Mutating an antibody against a cupin barrel protein

The target is a Cupin 2 conserved barrel domain-containing protein from unclassified candidate division Zixibacteria.

Target sequence: MKLKKEEIPVALKLPVATFRVSEWDDMAVAYVKLAAGADATPLLEGLQGDKCQCPHWGYMLEGAIHVRYSNGDEEVCKAGEMFYWPAGHTVWVKEDTAFVEFSPKKELKKVYDHIGNKVASVS

Starting antibody, with heavy (HC) and light (LC) chains each numbered sequentially: VH: QVQLVQSGGGVVQPRRSLRLSCAASGFSVSNAIIHWVRQAPGKGLEWVAVIISIFSLNYYADSVKGRFTVSRDNSKNTLYLQMNSLRAEDTSVYYCAREGNYDIGYSDGQNLIDTWGQGTLVTVSS VL: QPVLTQPPSASGSPGQRVTISCSGSSSNIGRNSVNWYQQLPGTAPKLLIYSNNKRPSGVPDRFSGSKSGTSASLAISGLQSEDEAVYYCAAYPGELSAEVVFGGGTKLTVL

Computed backbone of the complex, before any changes:
């Protein structure tokens, strides 16, 4: 089975971020676009270690993404690179960026629900 | 309930400044996405600006870029639109409006403007 | 450049069905959800339809929305005098745009 980017449902959209996600078996397949200045770090506040605990496997399509891990290590993943972000990471972009990522669907849902509640919060 | 209460409008001469306030209740402005949308007399809605508080990012329409600034005061749970170098064409009712997500999850997770303030009239007399 | 185009006016008699069109492009309506806002005379806009065809709580089911390709439609069945308002369609103009684009608005008159 296959999907065009536009056929993948939007699971989360913010003014500067679009997350398109489909679930195939136990895996979520995602197409993600981020505008310069998008930063997951404040969105992840409240999760364990204030970081994403869902592992991601993927491939960078456009731009570059900065990653910080729980151990303090940082790296930049650029267009044309495959990546693995184990549990305990955060990301931000300084330029418009696109990538695909594959993740365990149950763990990804927990993260997306947390992010959605963060930006839709009613006190 | 979510509510936006606006103040600070009025009549002002061209090239002068005015600050609009938008007091929020039922949610925290520190995590909010707030748009400013204006409506000239007898005209349609025109997007002006957005503050994306959680990313500390602000965006502006070309027509106001360099003259208008959005900001927030978390301690007062209030957003501001600072309007400098006002022109006659800035005469409008100004709305602040919250962007939220009506359906979090699997079917359609796109954010949208879900709540509007009551509007504040700004008149720039030549 | 892509703008959302609506008829400037529409009319109907009580009890009838009216539709209001919204034409866009592949970059806005073709990629993003369409939302509809009702602006009653002298009031702020109010969310009427979101995600193309969904109603928020408190909006009667006689309001419905649809989207096909780069166009959207708002339908009002069982027209009532209180439906006299201006109706705006809205969408993001792209995947990474921070702005919201509004249609020009359609003034609905109930005869």

All structures and binding changes here are computer predictions, not lab measurements.

Is predicted binding better after HC F55L and LC R31S? Better, yes, and both mutations stay. In CDR-H2, HC Phe55 touches the target's Val16, Asp39 and Leu43, while leucine keeps only Leu43. In CDR-L1, LC Ser31 preserves a backbone hydrogen bond to target Arg20 and removes a positive charge near Lys5. Less repulsion may explain the gain.

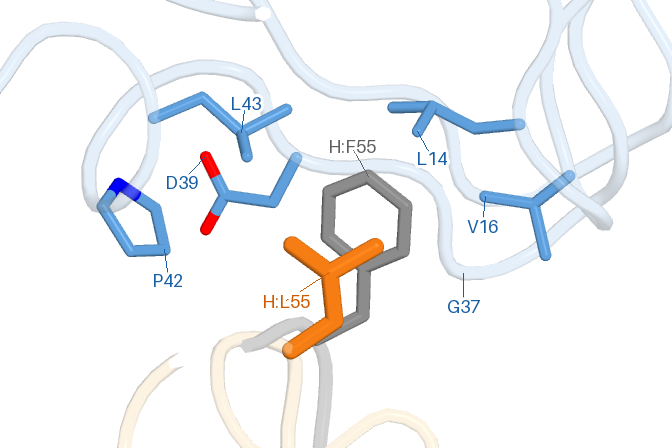
HC F55L, old side chain gray and new orange, with target Val16, Asp39 and Leu43 in blue. These views use one predicted model apiece and draw its polar contacts as dashes; the text follows the consensus of the predictions, so the two can differ.

What would you expect from HC L55Y with LC E95D? Expect weaker binding. HC Tyr55 reaches target Val16, Ala38, Asp39 and Pro42 but lets go of Leu43. In CDR-L3, LC Glu95 forms salt bridges with target Lys5, Arg20 and Lys33, and the shorter aspartate retains only the one with Arg20. Either loss could matter.

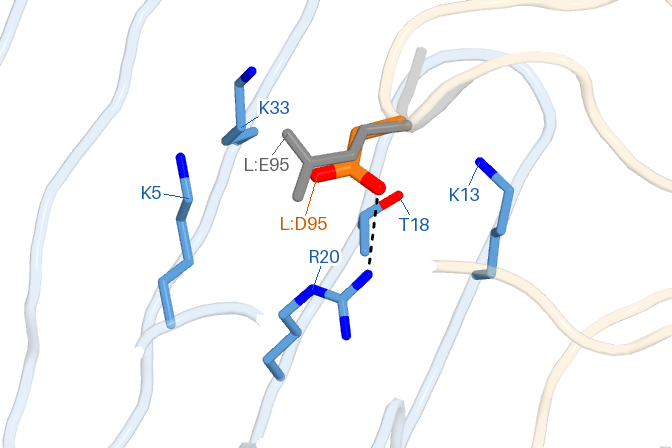
LC E95D beside target Lys5, Arg20 and Lys33.

Is HC I54R with HC L55F better, worse or the same as the running best? Much worse, by prediction, with no reliable pose. HC Ile54 normally rests against target Pro42, Leu43 and Lys118. Arginine probably suits that greasy, lysine-flanked patch poorly, whereas the starting design accommodates phenylalanine at HC 55.

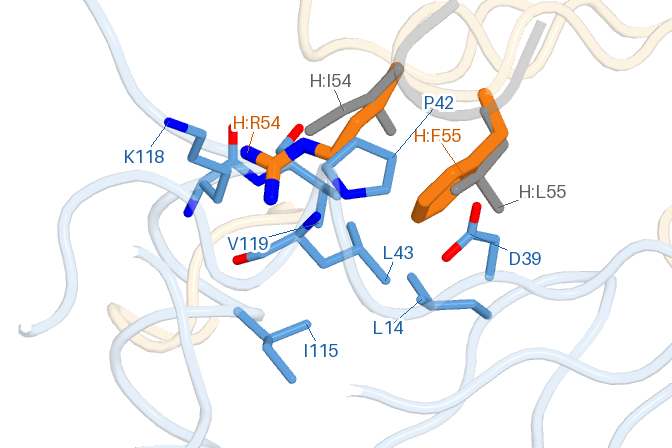
HC I54R and L55F overlaid on the earlier pose, near target Pro42, Leu43 and Lys118.

Is the HC Y59D, HC N111D variant predicted to bind worse? Yes. HC Tyr59 in CDR-H2 covers target Val16, and HC Asn111 in CDR-H3 hydrogen-bonds to the backbone of target Lys13. Neither aspartate holds a lasting contact, perhaps because a charge suits neither a nonpolar surface nor that backbone.

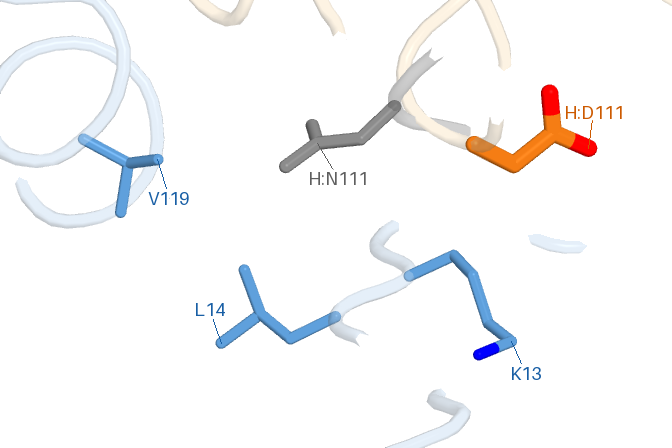
HC N111D near target Lys13 and Leu14.

Would HC Y106E and LC E95R hurt binding? Yes, they are predicted to hurt badly, leaving no trustworthy pose. HC Tyr106 in CDR-H3 lies against target Val21, Glu23, Leu108, Lys109 and Tyr112, a surface glutamate would struggle to cover. LC Arg95 would put a positive charge among three basic target residues.

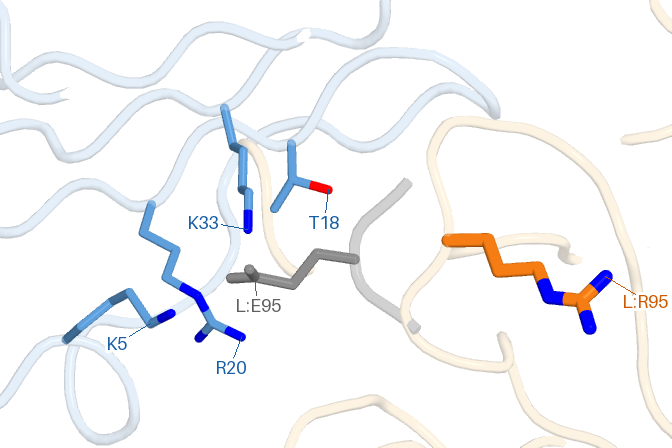
LC E95R overlaid on the earlier pose, near target Lys5, Arg20 and Lys33.

What happens to binding with HC Y106F and LC E95D? It is predicted to rise, and both join the running best. HC Phe106 keeps all of tyrosine's neighbors and adds target Lys105, so the hydroxyl seems dispensable. LC Asp95 again keeps only the Arg20 salt bridge, which hints that HC L55Y was the trouble in the second step.

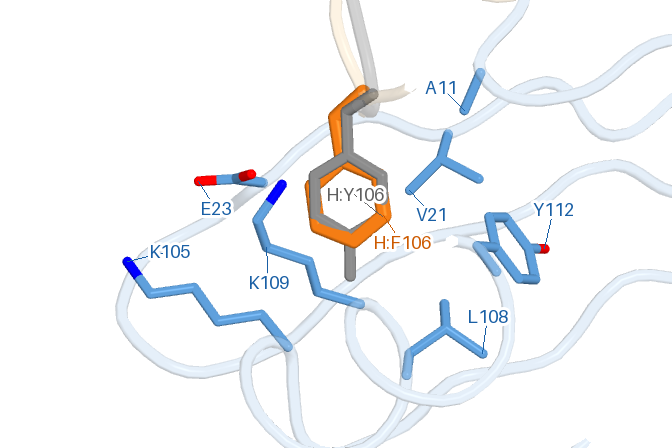
HC Y106F among target Val21, Lys105, Leu108 and Tyr112.

Is predicted binding better after HC L57Y and HC I104Y? No, it is far worse. HC Leu57 only grazes target Val16 and Gly37, while tyrosine presses on the first and hydrogen-bonds to the second's backbone. HC Tyr104 keeps isoleucine's contacts and adds a bond to target Asn117. However, HC Ile33 and HC Glu99 lose target Pro15, so the bulkier rings may shift the fit.

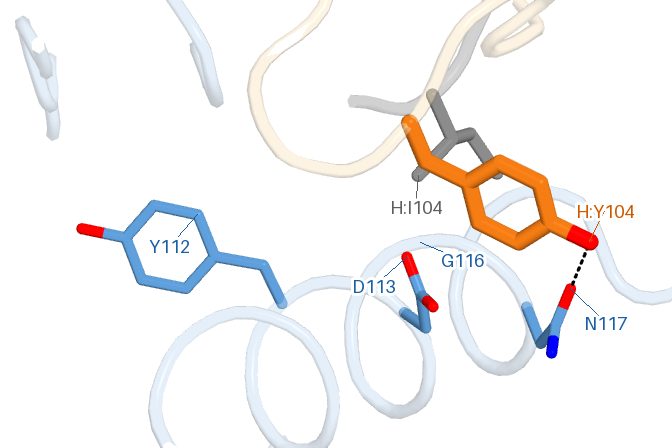
HC I104Y beside target Asp113, Gly116 and Asn117.

What would you expect from HC N31D with HC E99W? Expect roughly unchanged binding, so neither is kept. HC 31 in CDR-H1 just brushes target Lys118 and Val119 either way. In CDR-H3, HC Trp99 exchanges glutamate's contact with target Pro15 for Leu14, Val119 and Ala120, apparently an even trade.

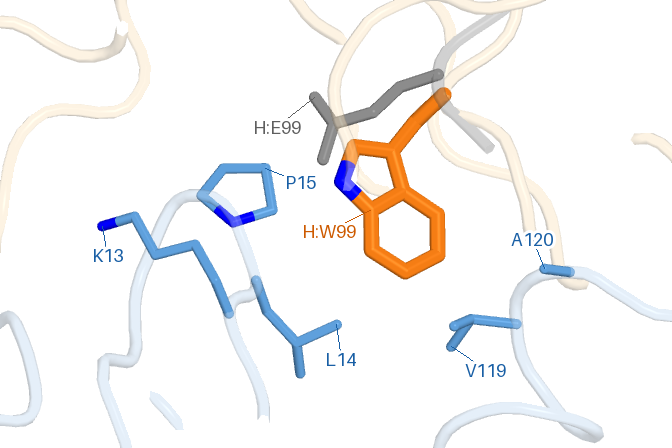
HC E99W near target Leu14, Pro15, Val119 and Ala120.

How does HC D103F with LC P93A compare with the running best? It is predicted to bind better, and both carry forward. HC Asp103 has no stable partner, but phenylalanine settles against target Ala11, Lys109, Tyr112 and Asp113. HC Ser28 and HC Asn31 also gain hydrogen bonds to target Ser121. LC 93 makes no steady contact either way, making the new ring the likelier cause.

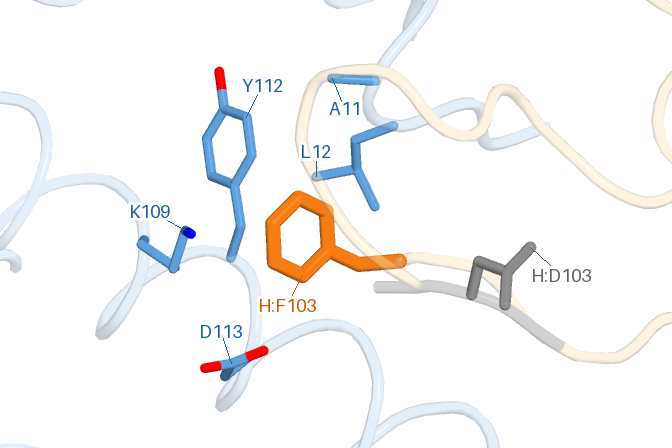
HC D103F near target Ala11, Lys109 and Tyr112, with the old binder overlaid on the new pose.

Is the HC G109S, LC L96N variant predicted to bind worse? Yes, much worse. HC Ser109 gains a backbone hydrogen bond to target Val10, which glycine only skims. LC Leu96 sits against target Lys33, Leu34, Ala35 and Asp96, and asparagine keeps just Lys33 and Ala35. Lost hydrophobic packing, or lost glycine flexibility, could be responsible.

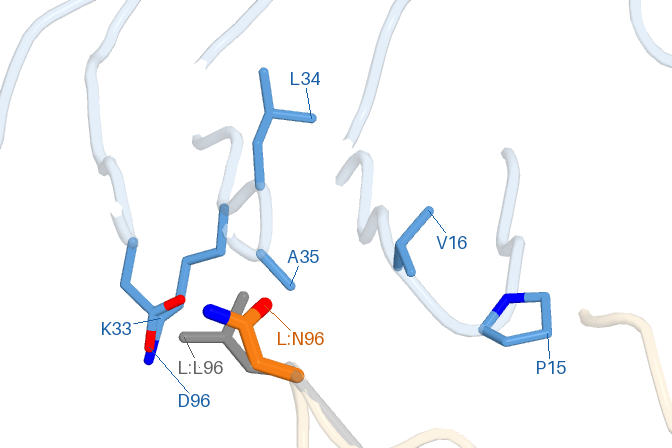
LC L96N beside target Lys33, Leu34, Ala35 and Asp96.

Would HC S28R and HC R98P hurt binding? Yes, they are predicted to. HC Arg28 loses serine's backbone bond to target Ser121, and HC Pro98 cannot supply arginine's hydrogen bond to the backbone of target Ala120. The hold on the target's tail appears to loosen.

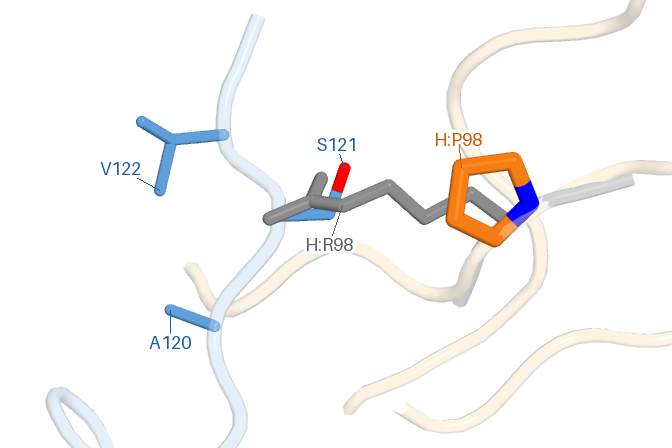
HC R98P near target Ala120 and Ser121.

What happens to binding with LC D95S and LC L96I? It is predicted to stay put, as does the running best. LC Ser95 gives up the salt bridge to target Arg20 but keeps its backbone bond to Thr18. LC Ile96 retains leucine's contacts and adds target Val16. Either the salt bridge is optional or the extra packing compensates.

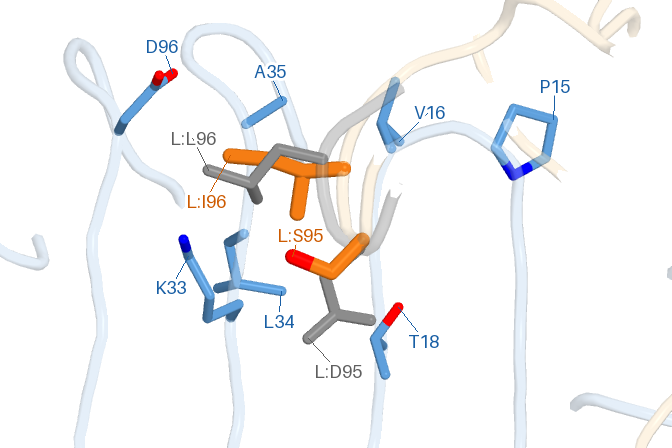
LC D95S and L96I near target Val16, Thr18 and Lys33.

Is predicted binding better after LC P56A and LC Y92L? No, it is far worse. LC 56 in CDR-L2 has no lasting target contact either way. In CDR-L3, LC Tyr92 leans on target Lys13, which leucine hardly reaches. Aromatic rings pair well with lysine, so the missing ring is the stronger suspect.

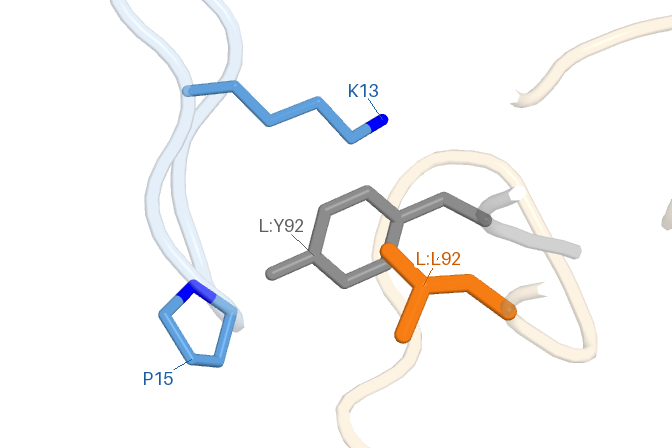
LC Y92L beside target Lys13 and Pro15.

What would you expect from HC Y102E with LC D95P? Expect much weaker binding. HC Tyr102 covers target Leu14 and Val119, a nonpolar pair that glutamate abandons. LC Pro95 keeps the backbone bond to target Thr18 but loses the Arg20 salt bridge, and may also constrain the loop.

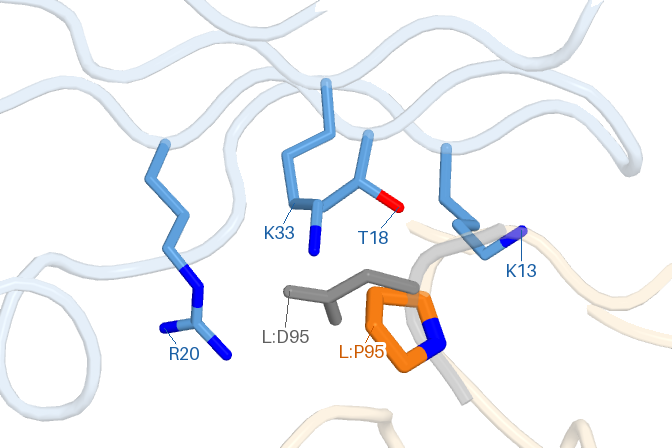
LC D95P near target Thr18, Arg20 and Lys33.

Is HC N31D with LC S97R better, worse or the same? Far worse, by prediction. HC N31D was tolerated alongside HC E99W, but the asparagine now has a bond to target Ser121, which aspartate loses. LC Arg97, like serine, only brushes target Lys13 and Pro15, though its charge may be unwelcome near the lysine.

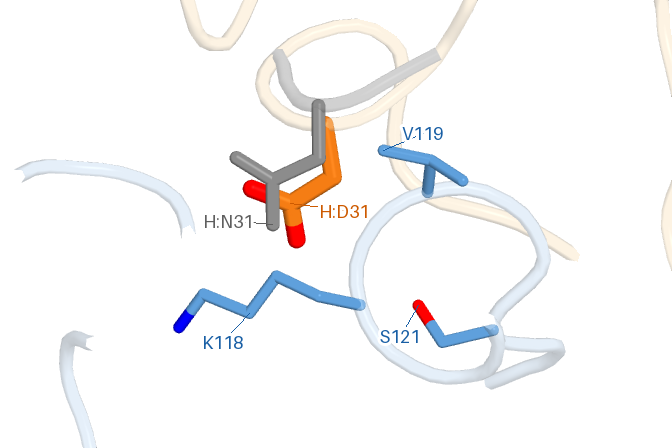
HC N31D near target Lys118, Val119 and Ser121.

Is the HC F27H, LC Y92L variant predicted to bind worse? Yes, by a wide margin. HC 27 touches the target's tail only lightly with either ring, but neighboring HC Gly26 loses its bond to target Ser123. LC Leu92 does contact target Lys13 this time. A second large drop with LC Y92L suggests that contact alone cannot replace tyrosine, though the mutation is never tested singly.

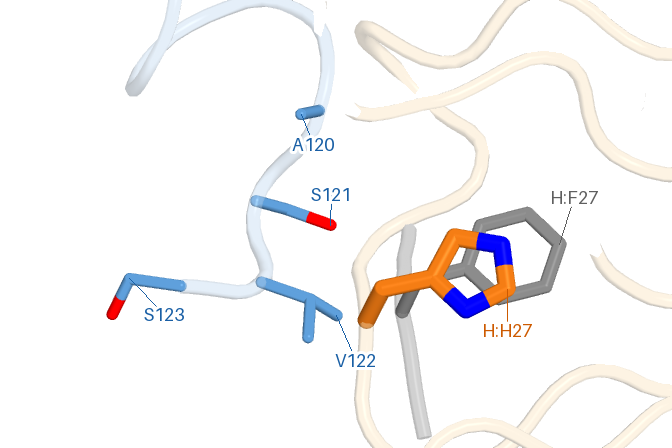
HC F27H along target Ala120, Ser121, Val122 and Ser123.

The best design carries HC F55L, D103F and Y106F with LC R31S, P93A and E95D. It is predicted to bind far better than the start, with a confidently modelled interface.

Final sequence: VH: QVQLVQSGGGVVQPRRSLRLSCAASGFSVSNAIIHWVRQAPGKGLEWVAVIISILSLNYYADSVKGRFTVSRDNSKNTLYLQMNSLRAEDTSVYYCAREGNYFIGFSDGQNLIDTWGQGTLVTVSS VL: QPVLTQPPSASGSPGQRVTISCSGSSSNIGSNSVNWYQQLPGTAPKLLIYSNNKRPSGVPDRFSGSKSGTSASLAISGLQSEDEAVYYCAAYAGDLSAEVVFGGGTKLTVL

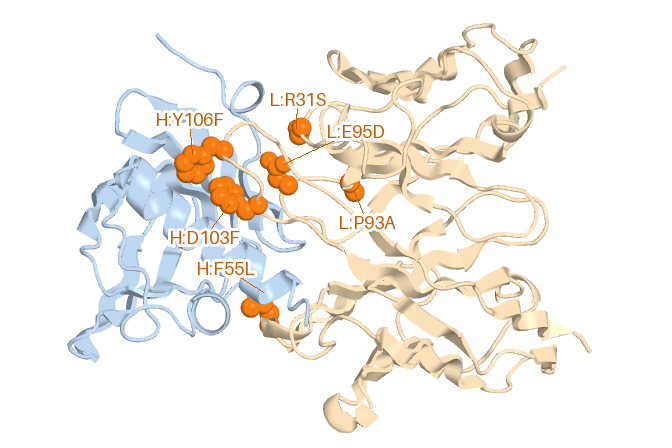
The final complex, target pale blue and antibody pale orange, with mutated side chains as orange spheres.

Because mutations come in pairs, single-position lessons remain inferences. The predictions favor an aromatic CDR-H3, with HC Phe103 and HC Phe106 against the target helix around Lys109 and Tyr112, and HC Tyr102 over target Leu14 and Val119. They favor aliphatic side chains at HC 54 and 55 for target Pro42 and Leu43, HC Tyr59 on target Val16, and hydrogen bonds from HC Gly26, Ser28, Asn31 and Arg98 to the target's tail.

On the light chain, they favor Tyr92 against target Lys13, leucine or isoleucine at LC 96, and neutral serine at LC 31. An acid at LC 95 suits target Arg20, though serine is tolerated alongside LC Ile96. They argue against positive charge near the target's basic residues, charged replacements for hydrophobic contacts, prolines at LC 95 or HC 98, and the pair of tyrosines at HC 57 and 104.